User: How does an antibody grip a site where a threonine-rich loop, needing hydrogen bond partners, adjoins a helix bearing hydrophobic side chains and an arginine? The target is the LuxR-type helix-turn-helix domain of the transcriptional regulator MctR from Rhizobium johnstonii.

Target: VEEGSDPLTPRERDILGLIVAGRSNKEIAETLGITSATAETHRKNLKKKLGITTTAGLIRYALDHG

Starting Fv: VH: QVQLQQWGAGLLKPSETLSLTCAVYGGSFSGSAWSWIRQPPGKGLEWIGEIQPNGSTYYNPSLKSRVTMSVDTSKNQFSLKVSSVTAADTAVYFCARIGNDSAAGDVWGKGTTVTVSS VL: QSVLTQPPSASGTPGQRVSISCSGSSSNIGRDNVWWYQQLPGTAPKLLIFDNNKRPSGVPDRFSGSKSGTSASLAISGLRSEDEADYYCAAEDVSLLRIVFGTGTKVTVL

Folding the sequences together gives this model.
């Protein structure tokens, strides 16, 4: 059954992976070659897509879904 | 101008179940996480748990076997149950909104004093 | 062992500056933002500082926050008698995967 799933974009996956690796918003921006503002926008969009409001929540989500 | 109003029974005997409800006014219920935090008399704040917008629940491991949180979206309410209470559960219990930009809560209820008799 | 440690008390006279420390670790303050709460006697906590150093609408600019490394600080300049309260820091902890609160600091205005 595949209903209700909205897969992450490649950029969203990159950001989630860096969050799980313990990187700050500044470090994420530097790693991806983007501005801190752009990284924050991606992080906010990621949280909204997943229905999660906290960094701890994002990490829990990533651990539960590989 | 989000406001939280909370209620529930304040005096319990050991082994009973604590049950509290928090209603959300003046703002959107969706898009926020909702939390319960307690404060034993003369002590600090203890996070009990939260419900994320996607429906996931997370509980303090020291309490997790006794705690259930739920939402009623039709009434814009969320609730806490703590089973098998003891005197150690005596505290003021607060409901709170956890928004995208807050760690523990940007809007809090006024608190409900819960006393578990000895 | 508390995750976020604060001094139990701090004091000053009206007009003075009082600072409150919050000592954490690389799993909380070192990686993520810090919030501060003011709790007046008999009341619920009130958000005072979010995202390390930002004030919600209605919080006077004499309250300021900062962080460096794994520690954070709240400063109250121009201390007033109404500032007498308990103050708590808070942060997400990515190892414990939850919100953690500091041990609390009682500020007394002399």
């Amino acid at each position: 059954v595949e209903e209700g799933s909205d897969p992450l974009t490649p950029r969203e996956r990159d950001i989630l992976g860096l969050i799980v690796a313990g990187r700050s918003n500044k470090e994420i921006a530097e790693t991806l070659g983007i501005t801190s503002a752009t990284a924050e926008t991606h992080r906010k969009n990621l949280k909204k897509k997943l229905g999660i409001t906290t960094t701890a929540g994002l990490i829990r989500y990533a651990l539960d879904h590989g | 101008q989000v406001q939280l109003q909370q209620w529930g029974a304040g005096l319990l005997k050991p082994s009973e179940t604590l049950s509290l409800t928090c209603a959300v006014y003046g703002g959107s219920f969706s898009g926020s996480a909702w939390s319960w935090i307690r404060q034993p008399p003369g002590k600090g704040l203890e996070w009990i748990g939260e419900i994320q917008p996607n429906g996931s629940t997370y509980y303090n491991p020291s309490l997790k076997s006794r705690v259930t949180m739920s939402v009623d979206t039709s009434k814009n309410q969320f609730s806490l149950k703590v089973s098998s209470v003891t005197a150690a559960d005596t505290a003021v219990y607060f409901c709170a909104r956890i928004g995208n930009d807050s760690a523990a809560g940007d809007v809090w209820g006024k608190g409900t004093t819960v006393t578990v008799s000895s | 062992q508390s995750v976020l440690t604060q001094p139990p008390s701090a004091s000053g006279t009206p007009g003075q500056r009082v600072s409150i420390s919050c000592s954490g670790s690389s799993s909380n303050i070192g990686r993520d933002n810090v919030w501060w709460y003011q709790q007046l006697p008999g009341t619920a906590p009130k958000l005072l500082i979010f995202d390390n150093n930002k004030r919600p609408s209605g919080v006077p600019d004499r309250f300021s926050g900062s962080k460096s490394g794994t520690s954070a600080s709240l400063a109250i300049s121009g201390l007033r008698s109404e500032d007498e309260a308990d103050y708590y820091c808070a942060a997400e902890d990515v190892s414990l995967l939850r919100i953690v609160f500091g041990t609390g600091t009682k500020v007394t205005v002399l």

Advisor: It has to satisfy polar groups while covering the greasy ones beside them. All structures and binding changes here are predictions, not measurements. Numbering runs sequentially along each chain.

User: What does heavy Y58G with light V94L do in the first round?

Advisor: Heavy Y58 rests against target R60, and light V94 against target I59. Computed binding goes up, making this the working design. Glycine largely lets go of R60, while leucine spans target T55, A56 and I59. That wider coverage may help, though neither mutation is tested alone.

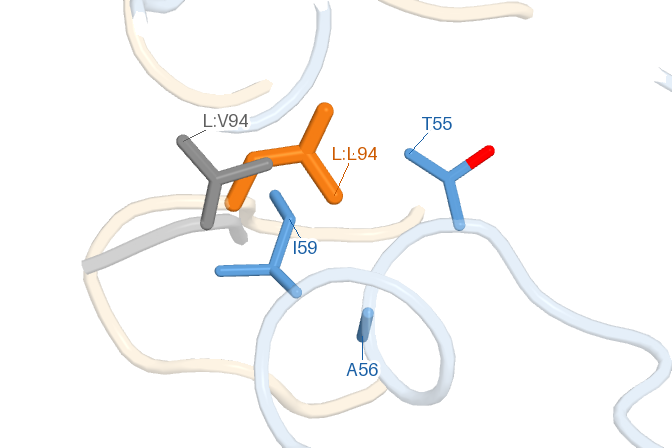
Light V94L beside target T55, A56 and I59, with the old side chain gray, the new orange and the target blue. Here and below, any dashes link polar atoms that lie close in one sampled model; only those that persist from model to model count as bonds in the text.

User: And heavy A33Q with light L94S?

Advisor: Heavy A33 grazes target T53, and light L94 covers target T55, A56 and I59. The predicted effect is negative, so both are dropped. Glutamine hydrogen-bonds to target G51, T53 and T54, but serine loses contact, the pose shifts, and heavy Q52 gives up bonds to the loop. The new bonds apparently cannot repay those losses.

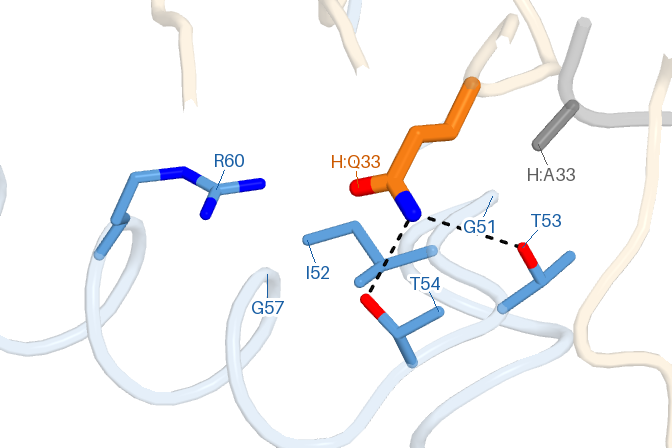
Heavy A33Q with target G51 to T54, G57 and R60.

User: What about light L94S/L97I?

Advisor: Both leucines lie on target A56 and I59, and L97 also meets target R60, bonding through its backbone. The pair is predicted to impair binding greatly and is rejected. No reliable pose emerges, so lost hydrophobic fit is only a plausible explanation.

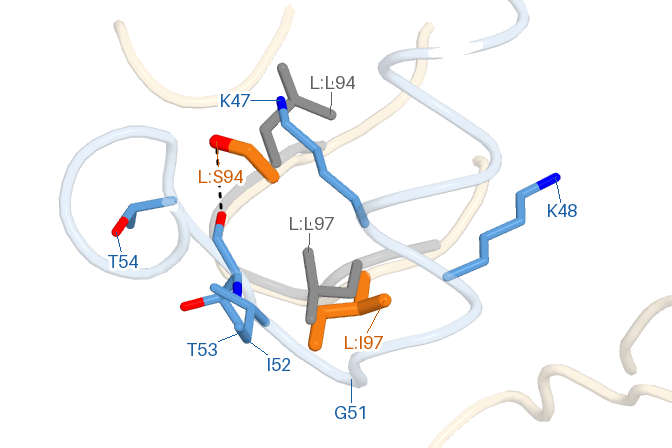
Light L94S/L97I, the old binder overlaid on the new pose, with target K47, K48 and G51 to T54.

User: Heavy G105M with light G30A/R31A?

Advisor: Neither glycine has a steady contact; light R31 touches target G22 and bonds to the backbone of target I19. The variant is slightly superior by the score and is kept. The alanines skim target S24, methionine stays clear, and heavy I98 settles against target T54. The arginine seems dispensable, but the source of the gain is unclear.

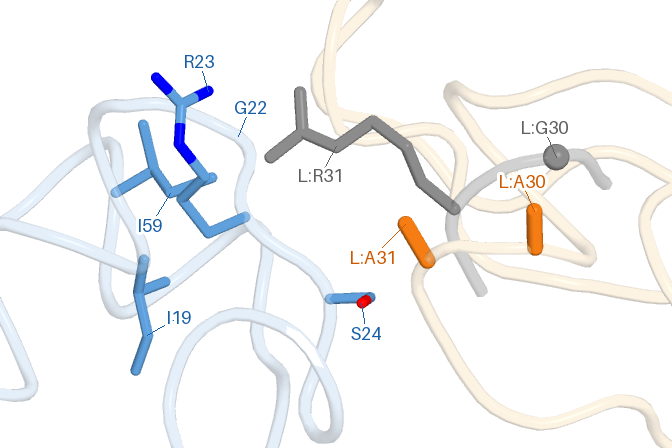
Light G30A/R31A near target I19, G22, R23, S24 and I59.

User: How does heavy T57I/I98L fare?

Advisor: Heavy T57 brushes target R60, and I98 sits on target T54. The pair is predicted to improve binding and joins the working design. Neither new side chain makes much contact, but heavy S102 gains backbone hydrogen bonds with target T53, and light D32 a salt bridge with target R43. The benefit may therefore be indirect, through repositioned loops.

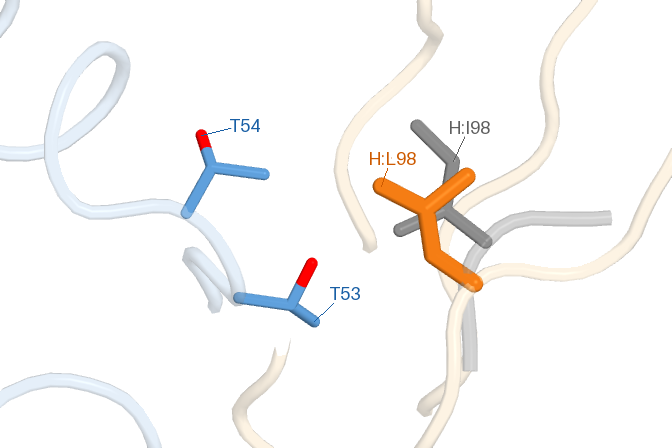
Heavy I98L beside target T53 and T54.

User: And light D32E/E92M?

Advisor: Light D32 bonds to target R43 and T55, while E92 hydrogen-bonds to the backbone of target T55 and A56. Computed binding goes down sharply, so the working design stands. Light E32 keeps a bond to T55 but loses the salt bridge, and methionine offers only packing. A carboxylate probably suits the exposed backbone NH groups where the target helix begins.

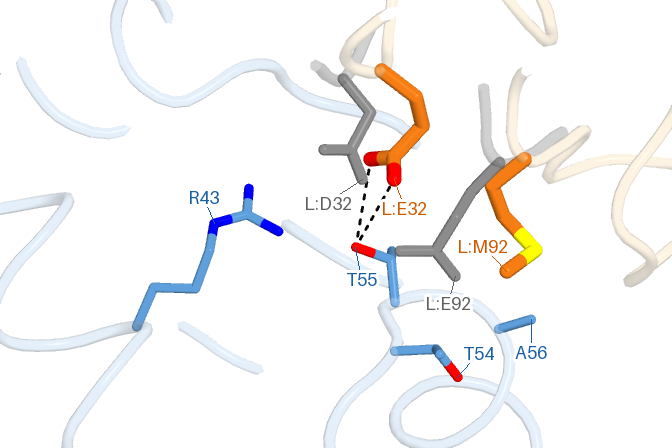
Light D32E/E92M with target R43, T54, T55 and A56.

User: What of heavy F29V with light A30G?

Advisor: Heavy F29 has no lasting contact, and light A30 only grazes target S24. The pair is predicted to be harmless but brings no clear gain and is not kept. Contacts at both positions stay much the same, as expected outside the core of the interface.

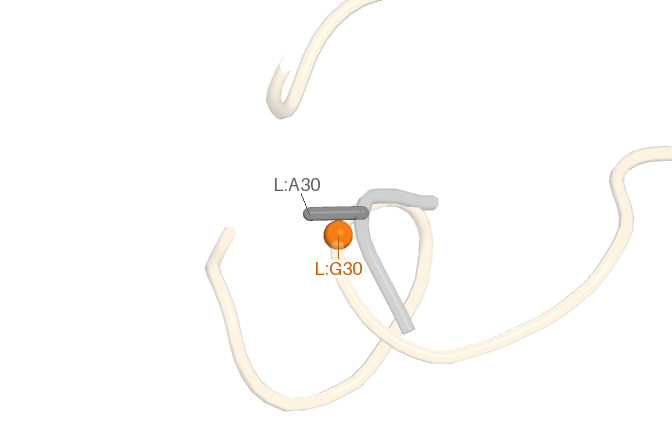
Light A30G, with no target residue near enough to draw.

User: Heavy Q52H with light E92H?

Advisor: Heavy Q52 lies against target I52 and bonds to T53 and T54; light E92 holds the backbone of target T55 and A56. The predicted effect is strongly negative, and both are discarded. The histidines pack, but of those bonds only the one to the T53 backbone survives. Heavy E50 also loses its salt bridge with target R60. The rings probably cannot reproduce the original bonding geometry.

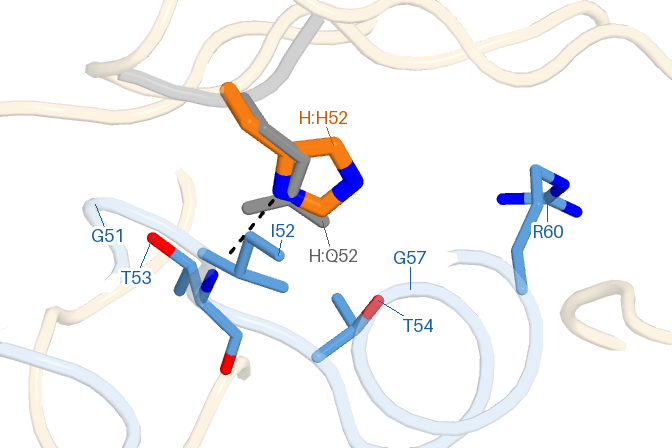
Heavy Q52H with target G51 to T54, G57 and R60.

User: What happens with heavy A33N/N100D?

Advisor: Heavy A33 rests on target T53, while N100 has no stable partner. Computed binding is about level, so the working design stays. Heavy N33 adds a hydrogen bond to T53 and D100 remains unengaged, but heavy S102 loses a bond to that threonine and light D32 its salt bridge. Gains and losses may cancel.

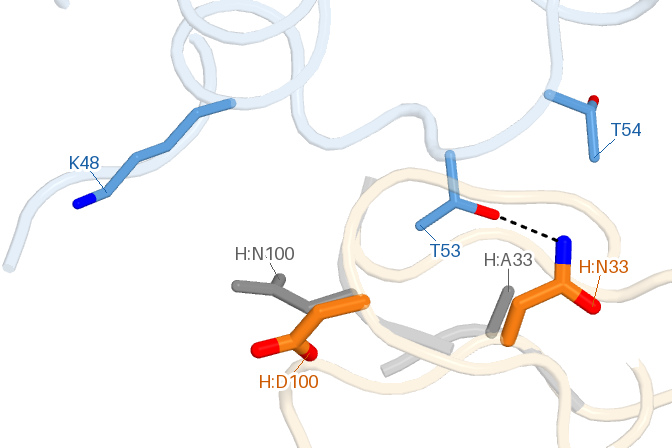
Heavy A33N/N100D near target K48, T53 and T54.

User: And a round with heavy Q52E/G58D/D101G?

Advisor: Heavy Q52 bonds to the threonine loop, G58 hardly reaches target R60, and D101 contacts target K44, K47 and K48. The set is predicted to be harmful and is dropped. Heavy E52 preserves the loop bonds and D58 pairs with R60, but heavy E50 loses that pairing and G101 largely releases the lysines. The new salt bridge may merely replace an existing one.

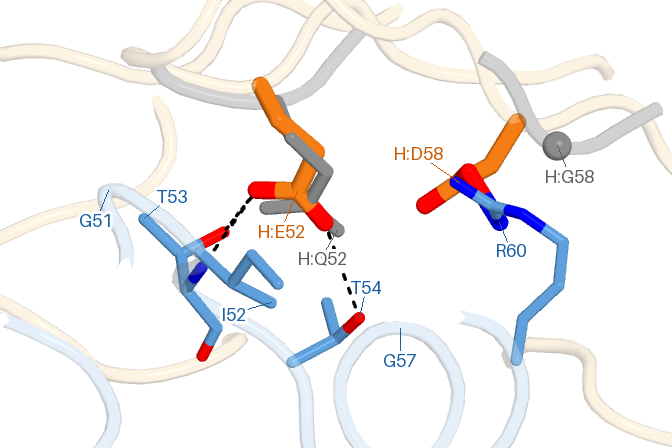
Heavy Q52E/G58D with target G51 to T54, G57 and R60.

User: What about heavy G31N/Q52D/D101G?

Advisor: Heavy G31 has no steady contact, while Q52 and D101 engage the loop and lysines as before. This variant is inferior by the score and is set aside. Heavy N31 adds no contact, D52 misses target T54, and G101 merely brushes the target. Shorter reach at either 52 or 101 could be responsible.

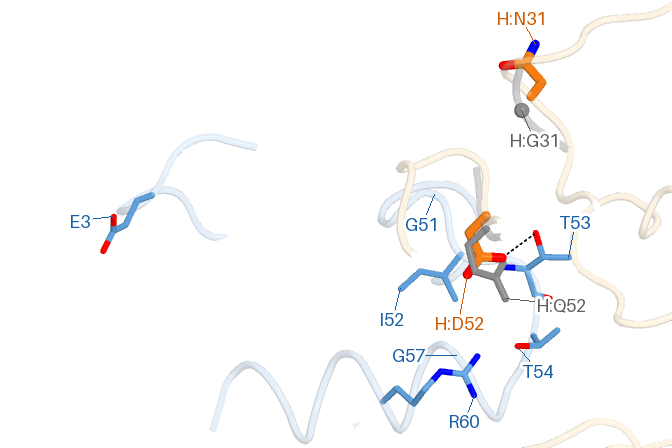
Heavy G31N/Q52D with target E3, G51 to T54, G57 and R60.

User: Heavy G99D with light R98M/I99V?

Advisor: Heavy G99 skims target T53, light R98 skims target A56, and light I99 stays clear. The predicted effect is slightly positive, and all three carry forward. The replacements remain just as peripheral. Heavy P53 moves its packing from target T53 to I52, and heavy Q52 loses its bond to the T53 side chain. These contacts do not explain the gain.

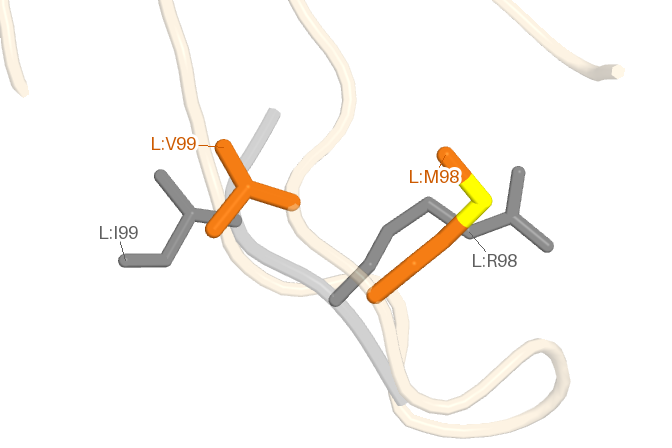
Light R98M/I99V, with no target residue close enough to show.

User: How about heavy Q52S/G58Y?

Advisor: Heavy Q52 bonds to target T54 and the T53 backbone, and G58 scarcely meets target R60. The pair is predicted to impair binding and is not adopted. Tyrosine lies against target G57 and R60, but serine makes neither loop bond, probably because it is too short.

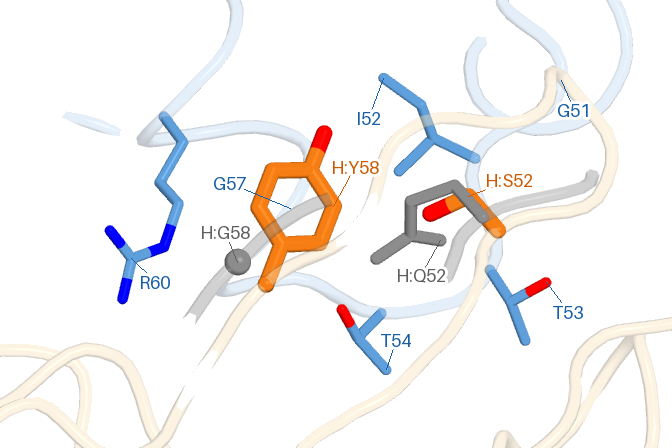
Heavy Q52S/G58Y with target G51 to T54, G57 and R60.

User: And heavy S32H/Q52D?

Advisor: Heavy S32 has no regular partner, and Q52 holds the same loop. Computed binding goes down, leaving the working design unchanged. Histidine finds no contact, while aspartate keeps the backbone bond to target T53 but again misses T54, suggesting that glutamine's length matters.

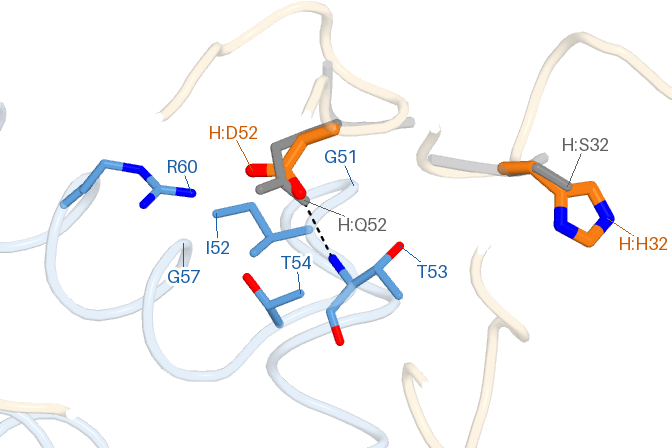
Heavy S32H/Q52D with target G51 to T54, G57 and R60.

User: Which design ranks highest overall?

Advisor: The one carrying heavy T57I/Y58G/I98L/G99D/G105M and light G30A/R31A/V94L/R98M/I99V. Its predicted binding is far above the start's, and its interface is modelled with confidence.

Sequence: VH: QVQLQQWGAGLLKPSETLSLTCAVYGGSFSGSAWSWIRQPPGKGLEWIGEIQPNGSIGYNPSLKSRVTMSVDTSKNQFSLKVSSVTAADTAVYFCARLDNDSAAMDVWGKGTTVTVSS VL: QSVLTQPPSASGTPGQRVSISCSGSSSNIAADNVWWYQQLPGTAPKLLIFDNNKRPSGVPDRFSGSKSGTSASLAISGLRSEDEADYYCAAEDLSLLMVVFGTGTKVTVL

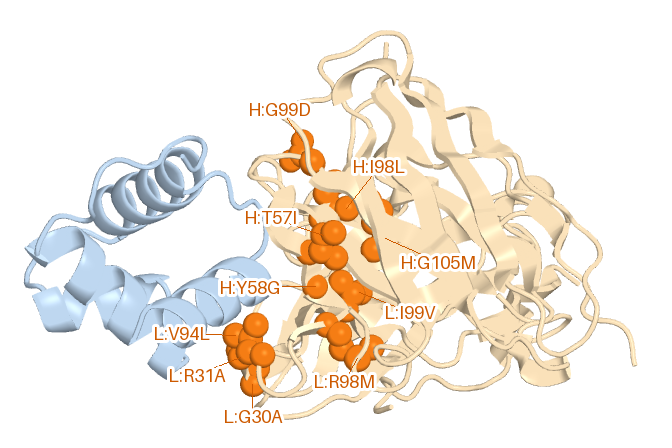
The whole complex, target pale blue and binder pale orange, with side chains that differ from the start as orange spheres.

User: So what does this target want from a binder?

Advisor: The predictions favor well-placed polar partners along target L50 to T54: glutamine at heavy 52 and asparagine at heavy 54, with compact heavy A33, P53 and A103 packing alongside. Carboxylates suit light 92, facing the backbone of target T55 and A56, light 32, facing T55, and heavy 50, pairing with target R60. Leucines at light 94 and 97 cover the patch around target I59.

They disfavor sets that shorten heavy 52 or put histidine there, remove the light 92 carboxylate, place serine at light 94, or replace heavy G58 with tyrosine or aspartate. Because the mutations come in groups, these individual preferences are inferences. Overall, the predictions favor preserving the hydrogen bond network and its neighboring hydrophobic cover over adding polar contacts that displace them.